# Mutating a minibinder against a Chryseobacterium YD repeat protein

The starting design was a 63-residue minibinder whose three helices lay against the strands of a YD repeat-containing protein from Chryseobacterium. All structures and binding effects described here came from computation, not experiment.

Target sequence: MLFIFNLRKQGEVGVTVQERFEYDSQNRLVKHYHQVDNNPEELLAENTYNDLSQLVNKKVGSTSGSAPLQSIDYDYNIRGWMTEINKNQMAATDLGGKLFSYKIKYTSREGIENPDTAQFSGKNVVPKYNGNIAEVDWRAVESIGANPSTTPKRYGYAYDKINRLTAGFYQNPQNPNSKENTESLAYDL

Starting design: DDDDDDDDEFELLAARFSRLFRDRPGGRVKFYIFLALRDVFKNQGIDVDDFEFIFRQIIRHLS

Modelled complex:
């Protein structure tokens, strides 16, 4: 199936996007091809599902001979929420050749806290029971051959009473009490 | 504005990030992280603006 989108902001050159999709006999997306403008078509994703129709593997890559094909593994909790990406490589040297590993915490959290209650008054990382993210851990590399810290980076998220994301708190593993890269969002009252 | 279709916002992000990251050092890593998270977050009902906020935090702290 082919879709063509013409994307434009005023004063910018338009972008043409062509999307092509292939489905299995259960109508689940298996292959997603993408072409931006006149660039070569790329196989953006190739998907594999379990018996519950949850995505358990995604292969990503390009048709370029220099870009590696990455294989991304997913795990879920009993509620069907994704909890981990590439979990077997989280503790591995150089992530075992993966580009990243990711862990999402919803109803449990491991202890990131509001780093400055005066600056971020009333913004706390608390368990979330609605599928919103409370806390994440990750490791990633910017390029093949990079050797990132074996200690995961951590973010905690605070929400308002109507579940709008209002702050993200970064915990630097080498300085966990620092206020590095902490952000807040403001909404009109 | 002409941005009324919420289903298309994730596809617009995909096109923009592919264009922004394609030929830069480390840019394909960022785009592959985007692809790894997009469909799962969309299927869980995570708002596209919340997803973009979370994604930008991840790529800010790569390595």

Helix 1 rested on target L7 and V15. Helix 2 crossed a largely hydrophobic surface including target L44, V60, I72 and F100, while helix 3 lay along target W138, Y155 and Y157. Below, mutated residues belong to the binder and the residues they touch belong to the target. Each variant was built on and compared with the reference, the best design up to that point.

1. Q57→A/L62→Y. Q57 in helix 3 had touched target Y155 and hydrogen-bonded to Y157, and L62 in the tail had touched A140 and E142. The pair was predicted to be harmless, and the reference stayed. A57 kept only Y155, while Y62 added V141 and a backbone hydrogen bond to W138, so a loss and a gain may have cancelled.

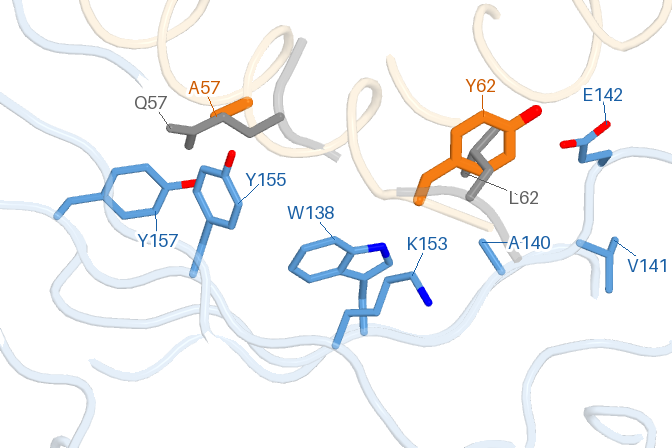
Q57→A/L62→Y near target W138, A140, Y155 and Y157, with old side chains gray, new ones orange and target residues blue. Only one of the repeated predictions is pictured each time, with dashes for its possible hydrogen bonds; the text goes by what most predictions agree on, which may be fewer bonds.

2. D6→V/R19→Y. In helix 1, D6 had no lasting contact and R19 had rested on target V15. Predicted binding was stronger, and this variant became the reference. V6 remained free, but Y19 spread across L7, K9 and V15, and binder L12 and A15 settled onto target F5. The aromatic ring probably seated the helix better, although removing a charge at position 6 may also have mattered.

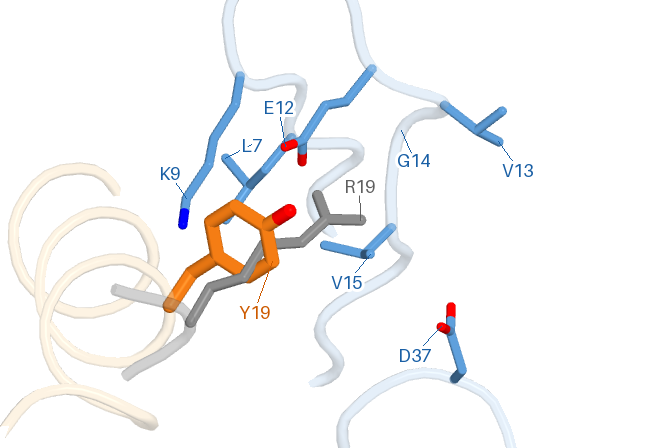
R19→Y beside target L7, K9 and V15.

3. Y19→D/A36→V. Y19 had covered target L7, K9 and V15. A36 in helix 2 had sat against I72 and F100, with a backbone hydrogen bond to Y74. The variant was predicted to bind far worse. D19 only grazed K9, and V36 reached I85 but lost the hydrogen bond. Lost aromatic packing, crowding by the branched valine, or both could be responsible.

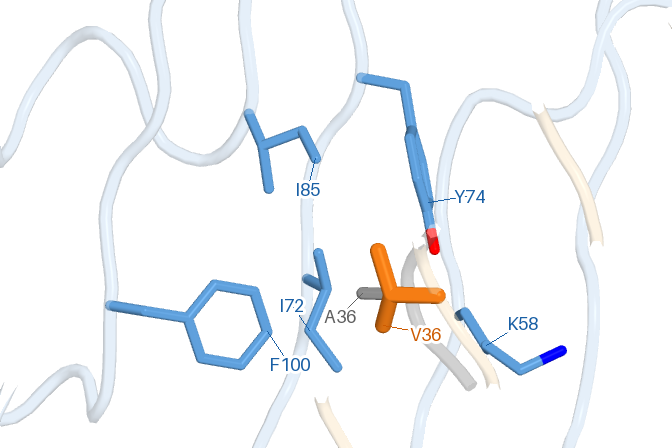
A36→V among target I72, Y74, I85 and F100.

4. D5→E/E11→A/L62→F. In helix 1, D5 had no steady partner and E11 had touched target F3 and F21; L62 had rested on A140. Together the mutations were predicted to be helpful, and all were carried forward. E5 stayed free, A11 added F5, and F62 spanned A140, V141 and E142. Alanine plausibly let the helix approach the aromatic patch while removing a charge that had started near target E19, but its share cannot be separated from the others.

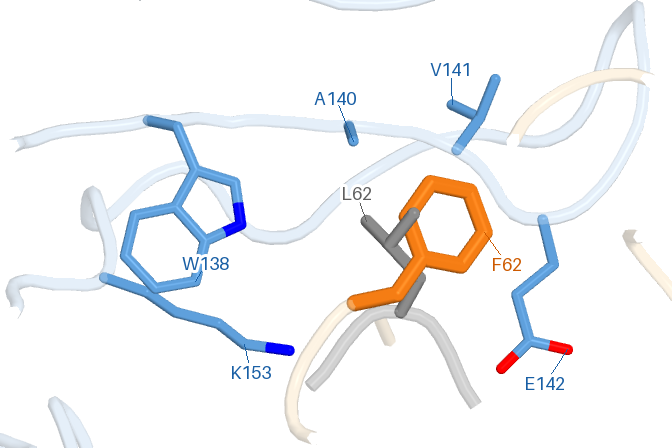
L62→F beside target A140, V141 and E142.

5. Y32→G/I58→K. Y32 in helix 2 had spanned target V60, G61, L69, L99 and F100, and I58 in helix 3 had met Y102 and W138. These changes were predicted to destabilize the complex greatly. G32 made only glancing contact, and K58 turned to Y155 and hydrogen-bonded to Y157. Both mutations withdrew nonpolar packing, which was the likely cost.

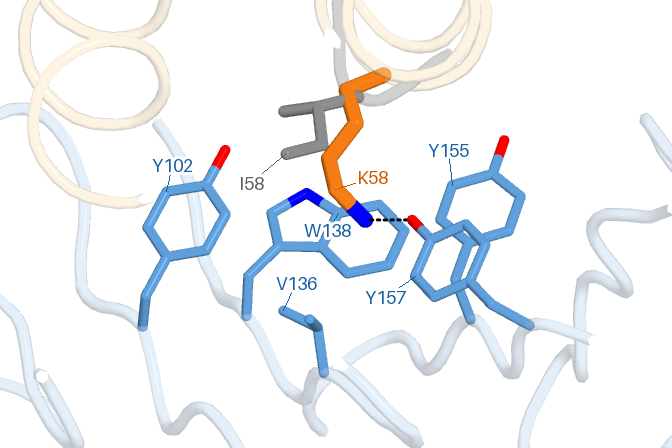
I58→K among target Y102, W138, Y155 and Y157.

6. A15→L/Y32→L. A15 in helix 1 had nestled against target F5, V17 and E19, and Y32 had covered the patch around V60 and L99. The result was a much poorer predicted binder. L15 held no steady contact, L32 kept only V60, and binder A11 left target F3 and F5. Leucine may have been too bulky at position 15 and too small to replace the ring at 32.

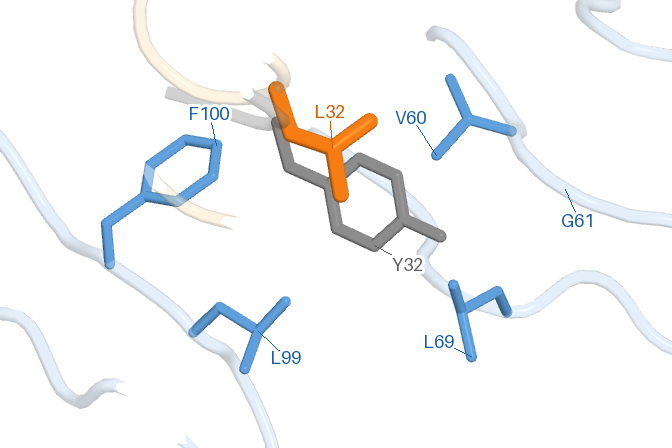
Y32→L near target V60, L69, L99 and F100.

7. S18→V/R60→S. S18 in helix 1 had brushed target H34, and R60 in helix 3 had formed a salt bridge with E183. Predicted binding was weaker. V18 pressed on H34, while S60 gave up the bridge and scarcely reached Y155. The lost charge pairing may have contributed, as may looser packing in helix 2, where binder Y32 left target F100.

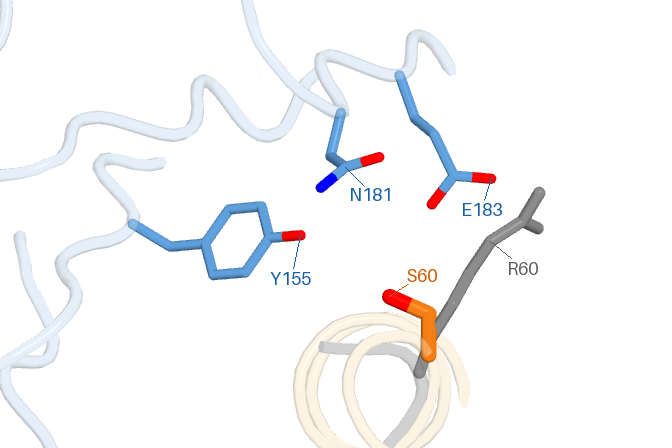
R60→S near target Y155, N181 and E183.

8. D7→S/A11→H. D7 in helix 1 had skimmed target F3 and Y23, and A11 had fitted against F3, F5 and F21. This pair was predicted to be harmful. S7 found no stable partner and H11 lost F5, suggesting that a small side chain suited the aromatic patch better, though neither mutation was tested alone.

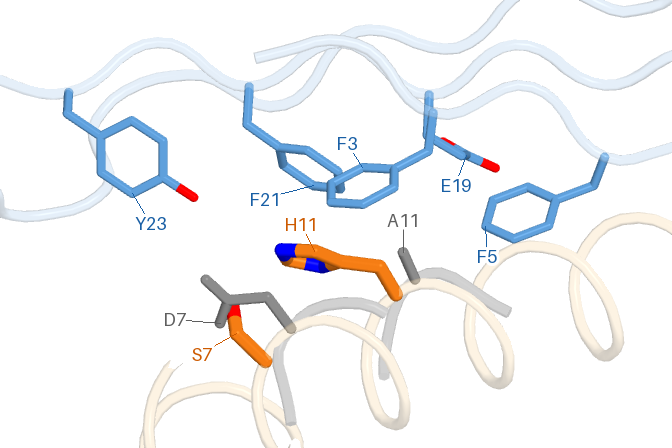
D7→S/A11→H beside target F3, F5, F21 and Y23.

9. Y19→R/I58→E. Y19 had lain across target L7, R8, K9 and V15, hydrogen-bonding to the K9 backbone, and I58 had touched Y102 and W138. The variant was predicted to bind worse. R19 hardly reached L7, and other helix 1 contacts fell away. E58 hydrogen-bonded to Y102 and Y157, which perhaps could not repay the cost of placing a charge among aromatic rings.

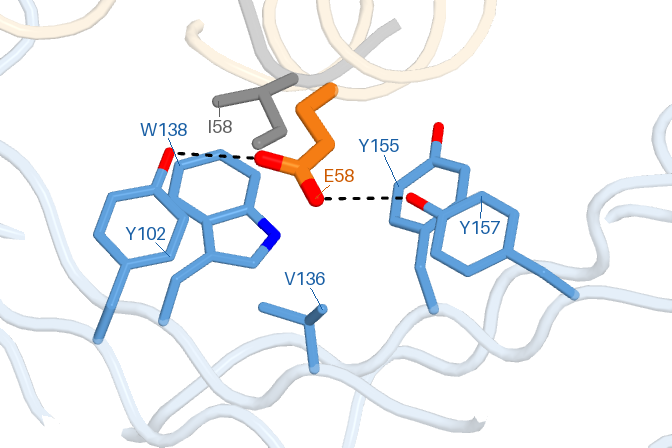
I58→E among target Y102, W138 and Y157.

10. Y32→I/A36→N. A helical turn apart, these residues had shared target F100, with Y32 also on the V60 patch and A36 on I72. Predicted binding was far weaker. The model could not place the new residues reliably, so no contacts explain the result.

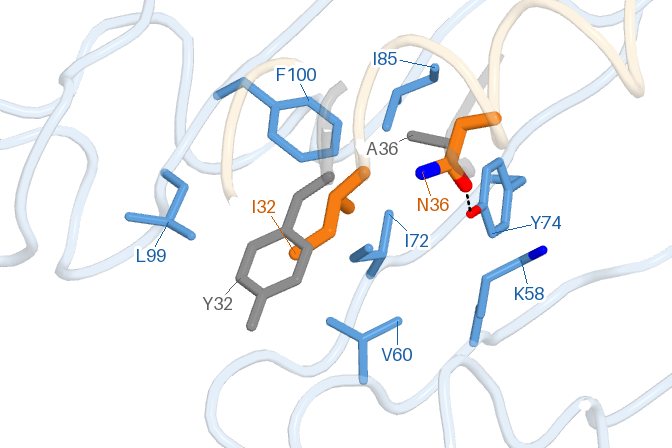
Y32→I/A36→N with target V60, I72, Y74 and F100.

11. D8→A/I46→M. D8 in helix 1 had leaned on target F3, and I46, in the loop after helix 2, had just reached G131. The mutations were predicted to stabilize the complex and entered the reference. A8 kept F3, M46 met I133, and binder F41 engaged target M82 and I104. Removing a charge beside a phenylalanine and extending a flexible nonpolar chain could each have helped.

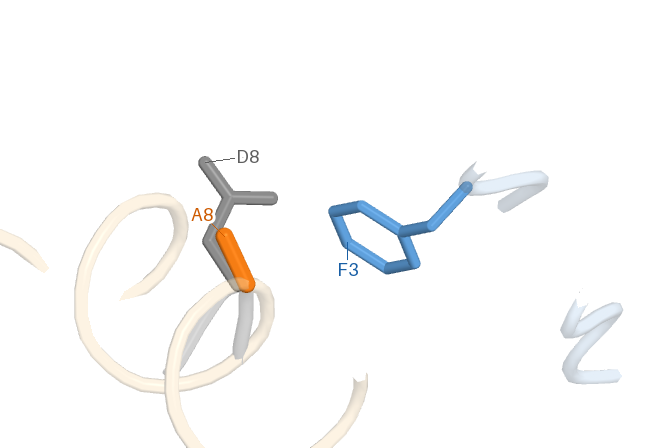
D8→A beside target F3.

12. A14→I/S18→T/Y32→N. In helix 1, A14 had lightly touched target E19 and H32, and S18 had brushed H34; binder Y32 had occupied its broad hydrophobic patch. The combination was predicted to be very harmful. I14 met target F21 and H32, and T18 met H34 and L44, but N32 kept only V60 and F100. Binder L35 also lost its backbone hydrogen bond to target K58, so helix 2 may have loosened.

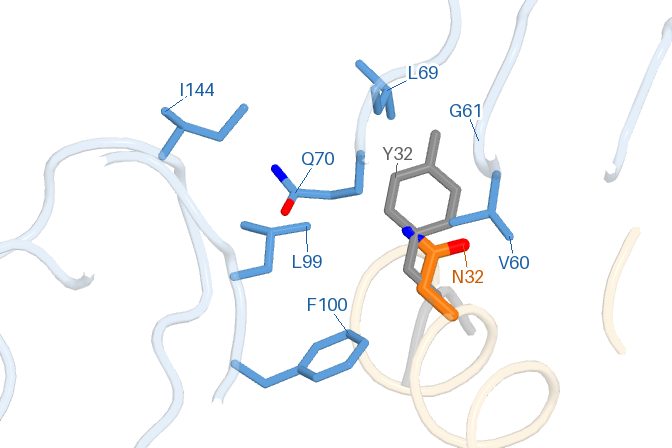
Y32→N near target V60, L69, L99 and F100.

13. G26→H/R60→S. G26, in the loop before helix 2, had grazed target E142, and R60 had paired with E183. Predicted binding was essentially unchanged, and the reference stayed. H26 hydrogen-bonded to the E142 backbone and lay against S143 and I144, while S60 lost the salt bridge. Either the new loop contacts offset that loss, or the bridge mattered little.

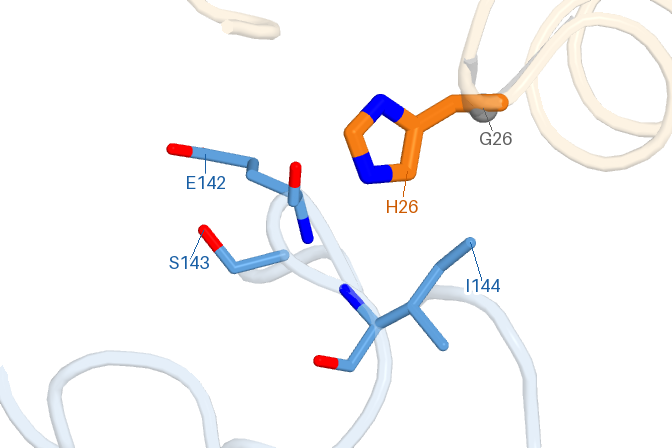
G26→H beside target E142, S143 and I144.

14. G26→H/Y32→N. G26 had made little contact with target E142, whereas Y32 had stretched from V60 to F100. This variant was a far poorer predicted binder. H26 only skimmed E142 and S143, and N32 retained just V60 and L99. The small polar asparagine probably left much of the patch uncovered, with little compensation from the loop.

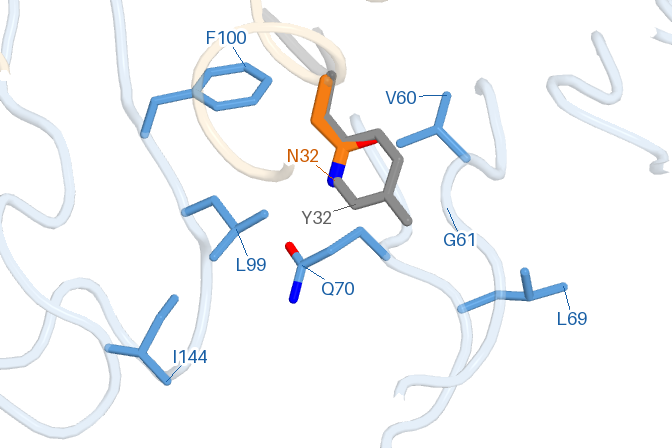
Y32→N among target V60, G61, L99 and F100.

15. G26→H/V29→I/Y32→N. G26 had sat near target E142, V29 in helix 2 on L99, and Y32 across the adjoining patch. The set was predicted to be harmless, and it was not adopted. H26 now rested on S143 and I144, I29 added V141, and N32 touched Q70 and L99. Only V29→I distinguished this from variant 14, so isoleucine compensated here, perhaps by helping the loop engage.

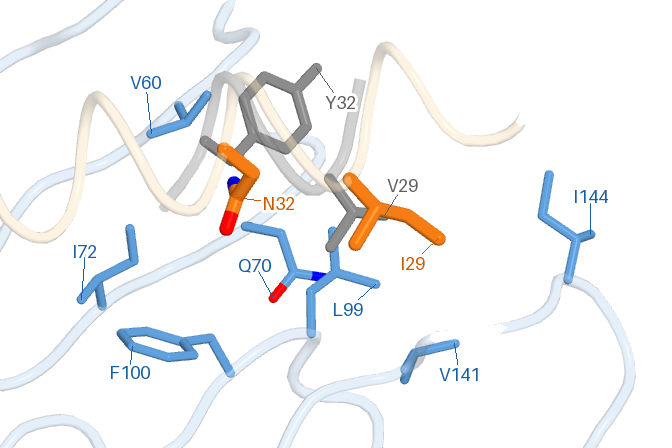
V29→I/Y32→N near target Q70, L99, V141 and I144.

16. S18→T/V29→I/Y32→N. S18 had lightly met target H34, and V29 and Y32 had shared L99, with the tyrosine extending to V60 and F100. The variant was predicted to bind worse. T18 touched H34 and I29 added S143, but N32 held only V60. Without the histidine at position 26, isoleucine apparently could not replace the lost ring, though T18 may have carried its own cost.

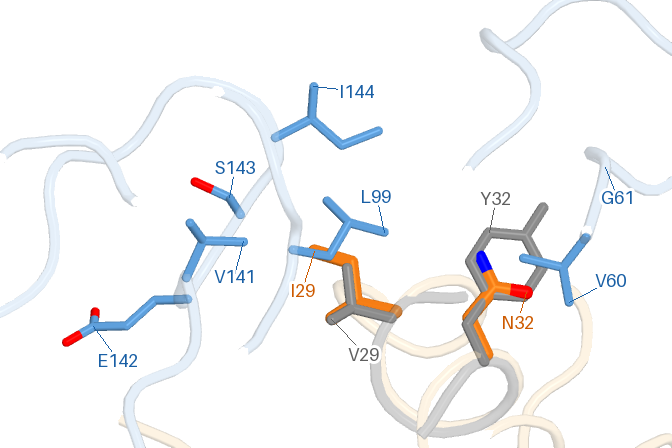
V29→I/Y32→N near target V60, L99 and S143.

17. A14→I/K42→R. A14 had grazed target E19 and H32, and K42 in helix 2 had no lasting partner. The pair was predicted to destabilize the complex severely. R42 stayed free, while I14 pressed against target E19, F21 and H32. Binder A11 lost target F21 and binder A15 lost target E19, suggesting that the added bulk shifted helix 1.

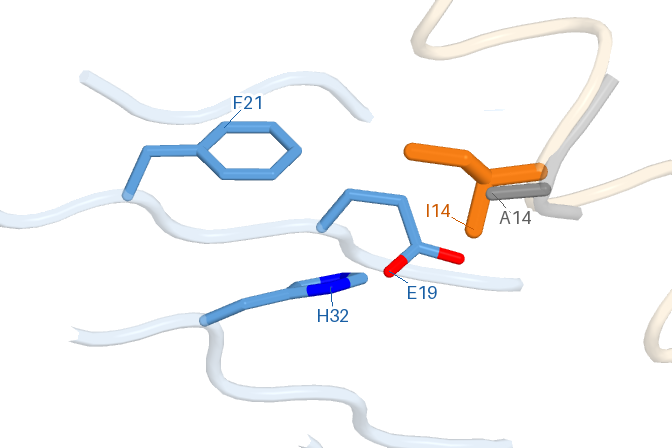
A14→I beside target E19, F21 and H32.

18. A14→I/Y32→N. A14 had sat at the edge of target E19 and H32, and binder Y32 had covered the V60 patch. Predicted binding was weaker. I14 again met target E19, F21 and H32, while N32 kept only V60. Crowding and lost packing were plausible causes, but the contacts do not explain why the penalty was smaller than in variant 17.

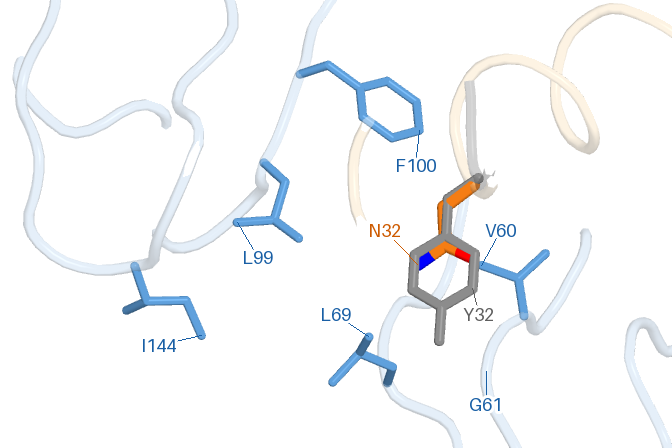
Y32→N with target V60, L69, L99 and F100.

The best design was variant 11, which carried D5→E/D6→V/D8→A/E11→A/R19→Y/I46→M/L62→F. It was predicted to bind far better than the starting design, with a confidently modelled interface.

Final design: DDDDEVDAEFALLAARFSYLFRDRPGGRVKFYIFLALRDVFKNQGMDVDDFEFIFRQIIRHFS

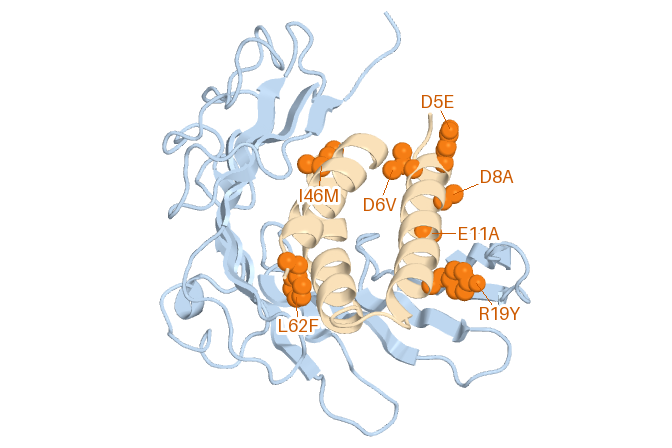
The final complex, with the target pale blue, the binder pale orange and side chains that differ from the start as orange spheres.

The predictions favored a binder whose first helix lay close to target F3, F5 and F21, with alanines at positions 8, 11, 14 and 15 and a tyrosine at 19 reaching target L7, K9 and V15. In helix 2, they favored tyrosine at 32 over the patch around target V60 and F100, with a small residue at 36. The ring's loss was tolerated only alongside both H26 and I29 in the binder. Farther along, the preferred design used nonpolar M46, I58 and F62 against target I133, W138 and A140, respectively, and kept salt bridges from binder D39 and R60 to target K58 and E183.

The predictions disfavored variants with extra bulk at 11, 14, 15 or 36, a charge at 19 or 58, or an uncompensated smaller residue at 32. Because mutations came in groups, most of these preferences remain inferences about individual positions.